# Side-chain edits in an antibody Fv modelled against an *Endozoicomonas* protein

The target was the polymerase beta nucleotidyltransferase domain-containing protein of *Endozoicomonas montiporae*.

Target sequence: MSETICEQEKTDAIYLYGSRSKGTERADSDWDIAVLFSDYMEDLLERTARPQLLESKLESLLPDHDISIVDLREVPVPLQWNIIQGIKLYDRGIPVVRRMENAIISAWEKDYER

Starting Fv, with VH and VL each numbered sequentially: VH: QVQLKQSDAELVKPGASVKISCKASGYNLIFSYSHWVKQKPEQGLDWIGYINIYWGTAKYNEKFKDKVTLTADKSSSTASMHLNSLTSEDSAVYFCKRSRDEVIYWGQGTTLTVSS VL: DILMTQSHKFMSTSVGDRVSITCKASQDIKKVVAWYQQKPGRSPKVLIYSTSIRYTGVPDRFTGSGSGTDFTLTISNVQSEDLTDYFCQQYFSGTTTFGVGTKLELK

The predicted pose of the binder on its target:
């Protein structure tokens, strides 16, 4: 999974979240994947389509998997928080990943923690 | 106040060539893609292609690859569309579009009339 | 190329009504659809992208729905300024395509 994603897109980190990360999945449950892309795509439509295009490529390459991709940068903080609490499938090992995770933690603690 | 300013309307003869330009002003959009669309009267939009302003790399709708050449001048944040071997089928309004972050910018449109 | 079909070229409505404009893709395009409004003599304006996300400044009376091949733009509480042209767009493939448009008119 993560190796295939890295072949298709420049990627800093990959997370598994949702039921499969918690061990509560059914056999037909989606693979809920979040990607921290290495680059920020400035075009709004292209940026928002990127996860779905990656899904389409992965469905072709991994037809046994029902895969859902989100862009970690583009989802709400509550979901970002859940994602980084999941399983990290890939980490490029650069400071950007740690800084992003720390920013998410800080945003969650400031506005949502209760 | 970002604006995309397109060149003025053109009236040209069949067989000629024309250049339609699209320049960003107010804020520099040099790192954006400039998309181009064609609209004939009372018809929908046809996507022509895009060009990356900074790198000058372009992608074309196959339908237009022999009609259109896209170029960019990053120093002026200008994208240009060159149409060759004009026929009456090329008469349309042409729009440029760019996007950055959460904002989409449209040019005002350039009317091309090809008339004998 | 992926064909985007808007089955109604014209639709009639009244101010205050609810109207739904449909678009069908020739193949599964997931949710990679945008909706545009265009007034005569003006450039297109994006209303909705990713099937259901409103572009900044777009009133909440505009909603989008669908997935796969069937997509709908719904305008609730139609206003007089809404009586204009609407286009769907797929941007799933590298070659983006548009529907031919639906003109919304006063009944």
């Amino acid at each position: 999974m993560s190796e295939t994603i890295c072949e298709q897109e420049k990627t800093d980190a990959i997370y598994l979240y949702g039921s499969r990360s918690k061990g509560t999945e059914r056999a037909d449950s989606d693979w809920d994947i979040a990607v921290l892309f290495s680059d920020y795509m400035e075009d709004l439509l292209e940026r928002t389509a990127r996860p779905q295009l990656l899904e389409s490529k992965l469905e072709s390459l991994l037809p046994d998997h029902d895969i859902s991709i989100v862009d970690l940068r583009e989802v709400p903080v509550p979901l970002q928080w859940n994602i980084i609490q999941g399983i990290k499938l890939y980490d490029r090992g650069i400071p950007v990943v740690r800084r992003m995770e720390n920013a998410i933690i800080s945003a969650w603690e400031k506005d949502y923690e209760r | 106040q970002v604006q995309l300013k397109q060149s003025d309307a053109e009236l040209v003869k069949p067989g000629a060539s024309v250049k339609i330009s699209c320049k960003a002003s107010g804020y520099n959009l040099i790192f954006s893609y400039s998309h181009w669309v064609k609209q004939k009267p009372e018809q929908g939009l046809d996507w022509i292609g895009y060009i990356n302003i900074y790198w000058g790399t372009a992608k074309y709708n196959e339908k237009f690859k022999d009609k259109v050449t896209l170029t960019a001048d990053k120093s002026s944040s200008t994208a240009s569309m060159h149409l060759n071997s004009l026929t009456s089928e090329d008469s349309a309004v042409y729009f440029c579009k760019r996007s950055r972050d959460e904002v989409i910018y449209w040019g005002q449109g350039t009317t091309l009339t090809v008339s004998s | 190329d992926i064909l985007m079909t808007q089955s109604h070229k014209f639709m009639s409505t009244s101010v205050g009504d609810r109207v739904s404009i449909t678009c069908k893709a020739s193949q599964d395009i997931k949710k990679v659809v945008a909706w545009y409004q265009q007034k005569p003599g003006r450039s297109p304006k994006v209303l909705i992208y990713s099937t259901s996300i409103r572009y900044t400044g777009v009133p909440d009376r505009f909603t989008g729905s669908g997935s796969g091949t069937d997509f709908t733009l719904t305008i609730s509480n139609v206003q007089s300024e809404d009586l204009t042209d609407y286009f769907c767009q797929q941007y799933f493939s590298g070659t983006t395509t548009f529907g031919v448009g639906t003109k919304l008119e006063l009944k």

All structures were computer models, and the effects on binding were predicted from them rather than measured.

## 1. VH R100Y and VL V32L

Combining VH R100Y with VL V32L increased predicted affinity. In CDR-H3, Arg100 had only grazed target Glu42, whereas tyrosine packed against it. In CDR-L1, the longer leucine kept valine's contacts with target Ala49 and Gln52 and also reached Leu53. Either gain in packing could have helped, and this mutant replaced the starting design as the template for further edits.

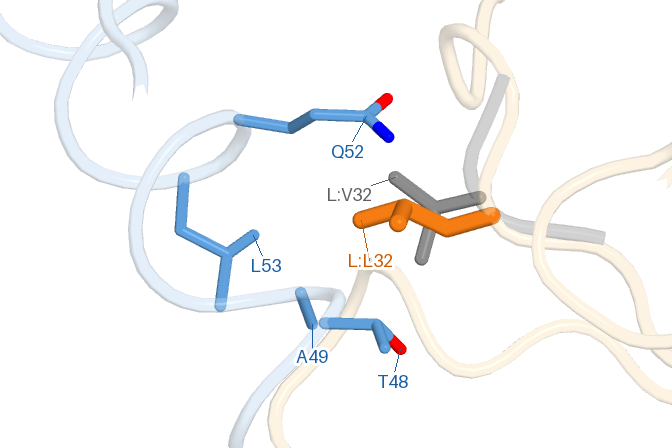
VL V32L beside target Thr48, Ala49, Gln52 and Leu53, with the old side chain gray, the new one orange and target residues blue. The close-ups each come from a single predicted structure, whose polar contacts are dashed; a bond that most other predictions lack is treated as absent in the text.

## 2. VH S99D and VL Y49W

The modelled interaction became far weaker with VH S99D and VL Y49W, and the template was kept. VH Ser99 had lain against target Asp43 and hydrogen-bonded to the Leu44 backbone, while the VL framework residue Tyr49 rested on target Leu44 and Thr48. Aspartate may have been repelled by Asp43, or tryptophan may have been too bulky, but the mutant could not be placed reliably.

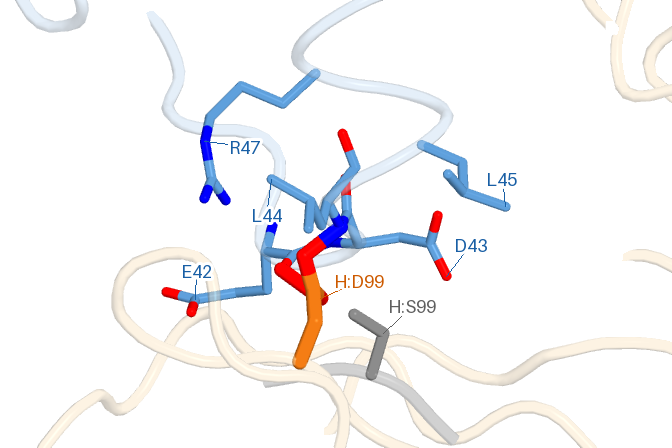
VH S99D near target Glu42, Asp43, Leu44, Leu45 and Arg47.

## 3. VL L32F and Y49H

VL L32F with VL Y49H sharply decreased predicted affinity and was discarded. No dependable binding geometry emerged. Phenylalanine might have crowded target Ala49, Gln52 and Leu53, where leucine had fitted, and the smaller, more polar histidine might have covered target Leu44 poorly.

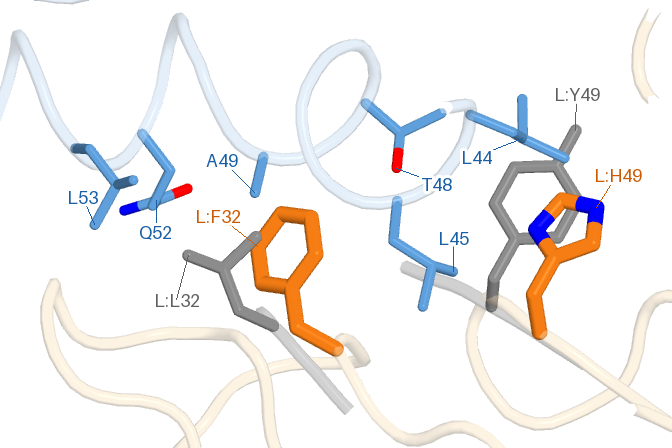
VL L32F and Y49H with target Leu44, Leu45, Thr48, Ala49, Gln52 and Leu53.

## 4. VH F31Y and VL Y49N

Pairing VH F31Y with VL Y49N greatly weakened the modelled interaction, so the template stood. The mutant's orientation was uncertain. Because VH Phe31 in CDR-H1 had only brushed target Glu42, losing the VL ring that covered target Leu44 and Thr48 seemed the likelier cause.

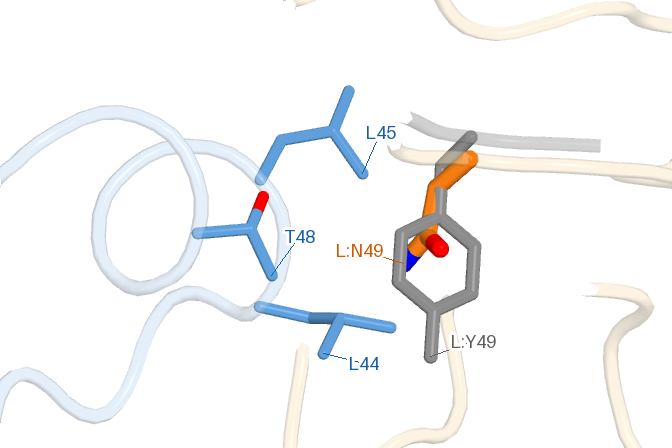
VL Y49N, laid onto the template's pose, beside target Leu44, Leu45 and Thr48.

## 5. VL Y49F and Y91V

Predicted affinity fell steeply for VL Y49F with VL Y91V, and neither edit was kept. The first removed just a hydroxyl, while the second removed a CDR-L3 ring that had packed against target Leu45 and Ala49. Valine was plausibly too short to substitute, although without a trustworthy pose a role for the hydroxyl could not be excluded.

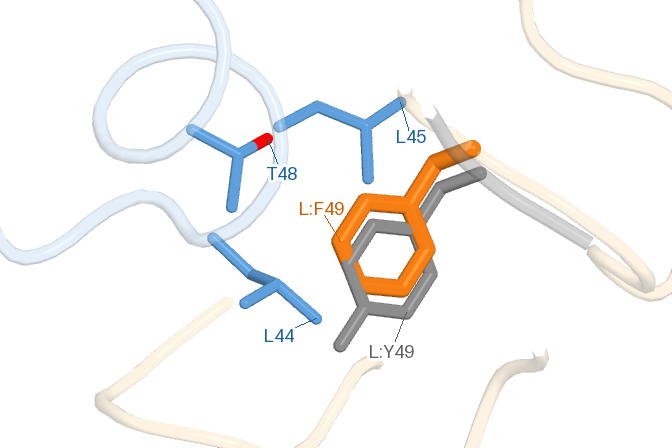
VL Y49F beside target Leu44, Leu45 and Thr48.

## 6. VH F31W and Y33F

VH F31W and VH Y33F left predicted affinity about the same and were not adopted. Trp31, like phenylalanine, scarcely reached target Glu42. Phe33 packed against target Glu46, where tyrosine had made no persistent contact, but a nonpolar ring probably offered that acidic residue little.

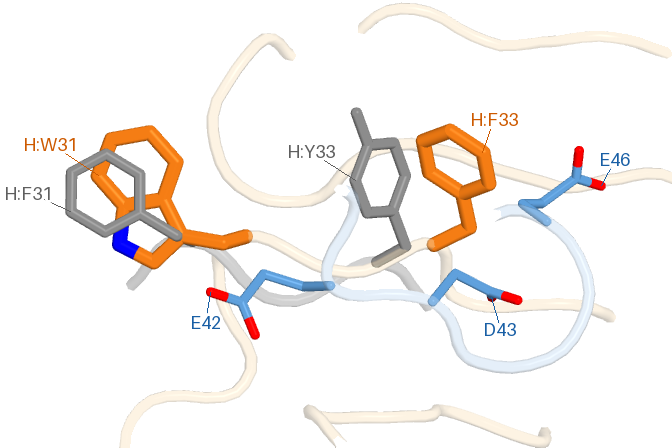
VH Y33F and F31W near target Glu42, Asp43 and Glu46.

## 7. VL K30G and Q89L

With VL K30G and VL Q89L, the modelled interaction was much weaker, and the template was retained. Lys30 in CDR-L1 had packed against target Gln52 and Glu55 and formed salt bridges with Glu55 and Glu59, whereas Gln89 merely skimmed target Leu45. Losing the salt bridges was the more obvious explanation, though the mutant gave no reliable pose to confirm it.

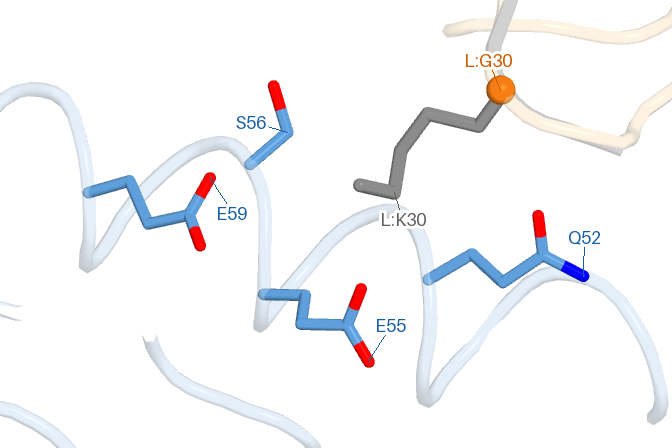
VL K30G opposite target Gln52, Glu55, Ser56 and Glu59.

## 8. VH F31N and VL K30R

VH F31N together with VL K30R strengthened the modelled interaction, and the mutant became the template. Arg30 preserved both salt bridges and added a hydrogen bond to target Gln52, as its guanidinium group can serve several partners at once. VH Asn31 remained marginal to target Glu42. The contacts pointed to arginine, but its contribution was not isolated.

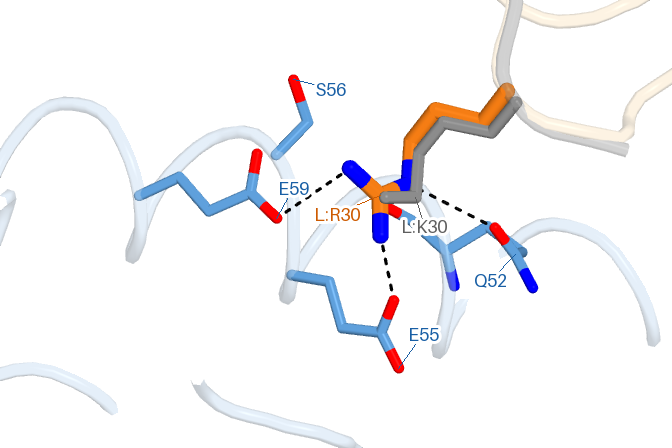
VL K30R opposite target Gln52, Glu55, Ser56 and Glu59.

## 9. VH Y33K and E102N

Predicted affinity rose with VH Y33K and VH E102N, and both were carried forward. Tyr33, which in this template lay against target Met41 and Asp43, gave way to a lysine that formed a salt bridge with target Glu46. Glu102 in CDR-H3 had paired with target Arg47 but sat close to the like-charged Glu74. Neutral asparagine still hydrogen-bonded to Arg47, presumably without that repulsion. Both edits made the binder less negative against an acidic surface.

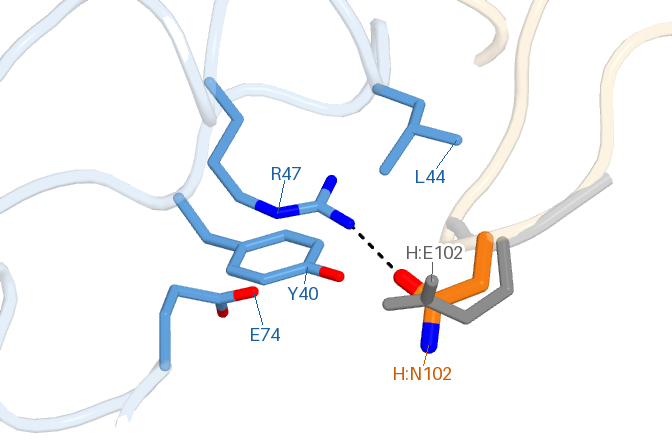
VH E102N among target Tyr40, Leu44, Arg47 and Glu74.

## 10. VH N31K and D101G

VH N31K with VH D101G made no appreciable difference to predicted affinity, so the template remained. Lys31 only grazed target Glu42. In CDR-H3, Asp101 had hydrogen-bonded to target Tyr40 and made backbone hydrogen bonds with Glu42 and Arg47, of which glycine kept only the Arg47 bond. VL Arg30 also lost its packing against target Gln52. The contacts did not explain why these losses cost so little.

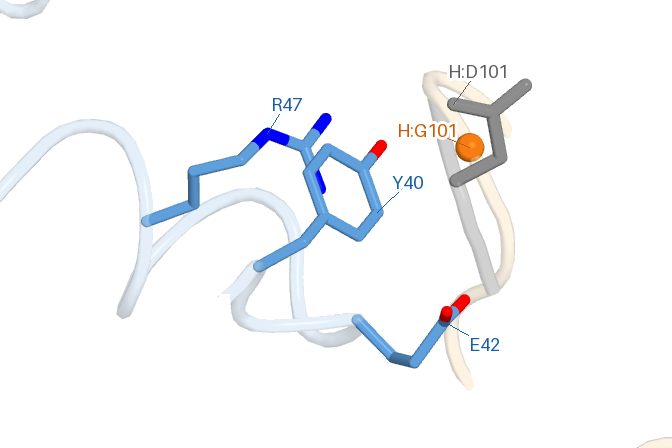
VH D101G beside target Tyr40, Glu42 and Arg47.

## 11. VH Y100I and D101G

The modelled interaction was essentially unchanged by VH Y100I and VH D101G, which were set aside. Isoleucine made less contact with target Glu42 than tyrosine had. Gly101 lost the bond to target Tyr40 but kept backbone hydrogen bonds to Glu42 and Arg47, suggesting that the main chain mattered more here than the carboxylate.

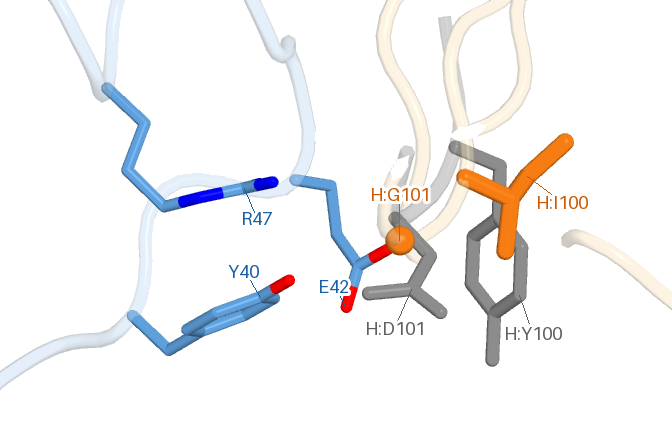
VH D101G and Y100I with target Tyr40, Glu42 and Arg47.

## 12. VH D101G and VL T51A

Predicted affinity held roughly level under VH D101G and VL T51A, and the template was unaltered. Gly101 again bonded through its backbone to target Glu42 and Arg47. VL position 51, in CDR-L2, made no lasting target contact as either residue, reinforcing the inference that the aspartate side chain was dispensable.

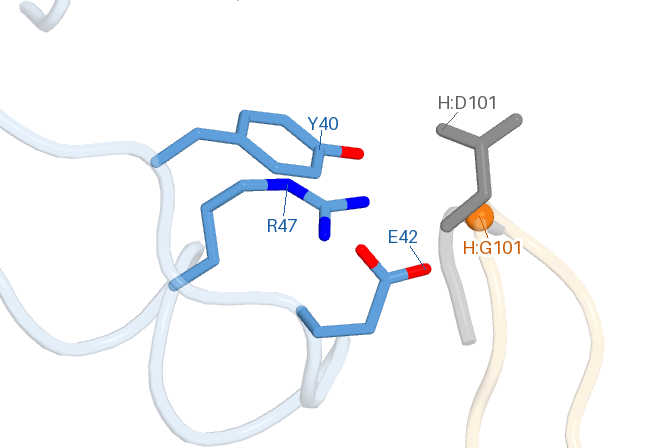
VH D101G near target Tyr40, Glu42 and Arg47.

## 13. VH Y100I and VL K31R

Little changed in the modelled interaction with VH Y100I and VL K31R, and neither was retained. Ile100 again gave up most of the contact with target Glu42. VL Arg31 in CDR-L1 reproduced lysine's hydrogen bond to target Gln52, as expected for a bond made through the backbone.

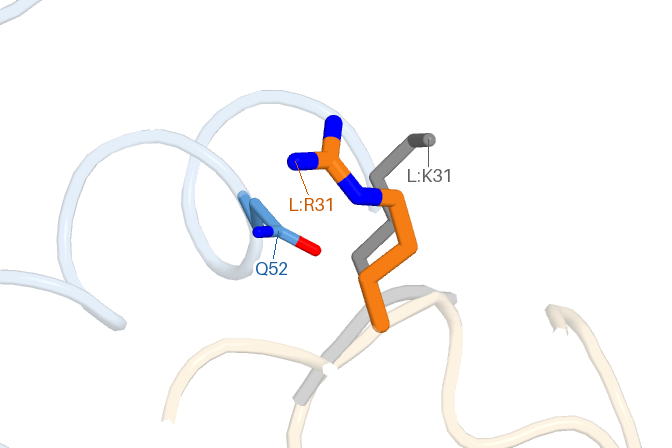
VL K31R beside target Gln52.

## 14. VH Y100I and VL G94S

VH Y100I with VL G94S gave a predicted affinity similar to that of the template, which was kept. Neither glycine nor serine at this CDR-L3 position steadily engaged the target. Ile100 once more only brushed target Glu42, implying that tyrosine's packing there contributed little.

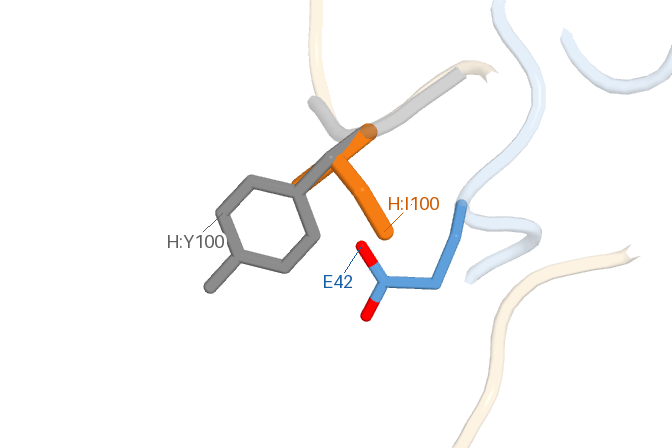
VH Y100I beside target Glu42.

## 15. VH I30T and VL K31R

The modelled interaction stayed comparable with VH I30T and VL K31R, and these edits were dropped. VH position 30, in CDR-H1, had no stable target contact before or after, and VL Arg31 kept the backbone bond to target Gln52. VH Asp101 lost its backbone-to-backbone bond with target Glu42, at no evident cost.

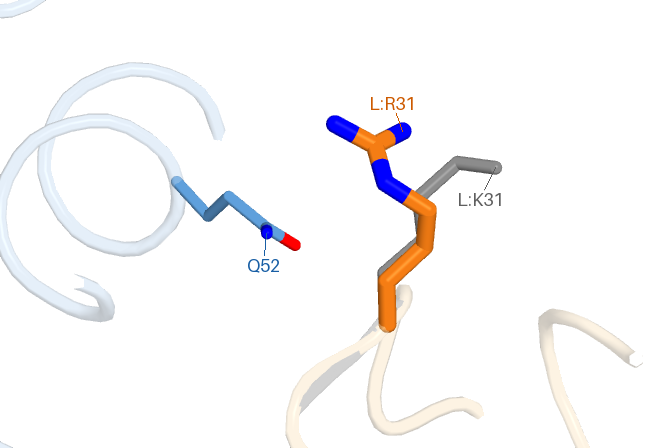
VL K31R next to target Gln52.

## The resulting design and the target's preferences

Mutant 9 was the best design overall, carrying VH F31N, Y33K, R100Y and E102N with VL K30R and V32L. Its interface was modelled with confidence, and its predicted affinity was far higher than that of the starting Fv.

Final sequence: VH: QVQLKQSDAELVKPGASVKISCKASGYNLINSKSHWVKQKPEQGLDWIGYINIYWGTAKYNEKFKDKVTLTADKSSSTASMHLNSLTSEDSAVYFCKRSYDNVIYWGQGTTLTVSS VL: DILMTQSHKFMSTSVGDRVSITCKASQDIRKLVAWYQQKPGRSPKVLIYSTSIRYTGVPDRFTGSGSGTDFTLTISNVQSEDLTDYFCQQYFSGTTTFGVGTKLELK

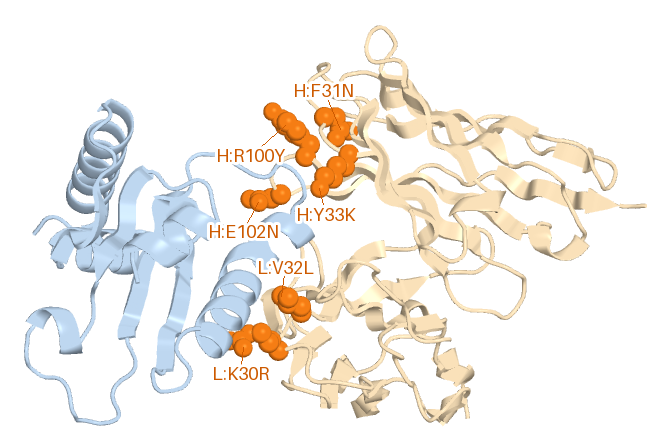
The whole final complex, with the target pale blue, the binder pale orange and side chains that differ from the start as orange spheres.

Because edits came in pairs, individual preferences remained inferences. The predictions favored hydrophobic cover over the target's helical Leu44, Leu45, Ala49 and Leu53, supplied by VL Leu32, Tyr49, Tyr55, Tyr91 and Phe92 and by VH Ile104. Around this patch they favored positive side chains facing acidic ones: VL Arg30 at target Glu55 and Glu59, and VH Lys33 at target Glu46. In CDR-H3, they favored small, neutral Ser99 beside target Asp43, neutral Asn102 at Arg47, and backbone hydrogen bonding from position 101. VH positions 30, 31, 100 and 101 and VL positions 31, 51 and 94 tolerated the substitutions tried.

The predictions argued most consistently against replacing VL Tyr49, since all four mutants that did so had far weaker modelled interactions. More tentatively, they disfavored enlarging VL Leu32 to an aromatic ring, shrinking VL Tyr91, removing the positive charge at VL position 30, and placing acidic side chains near target Asp43 or Glu74.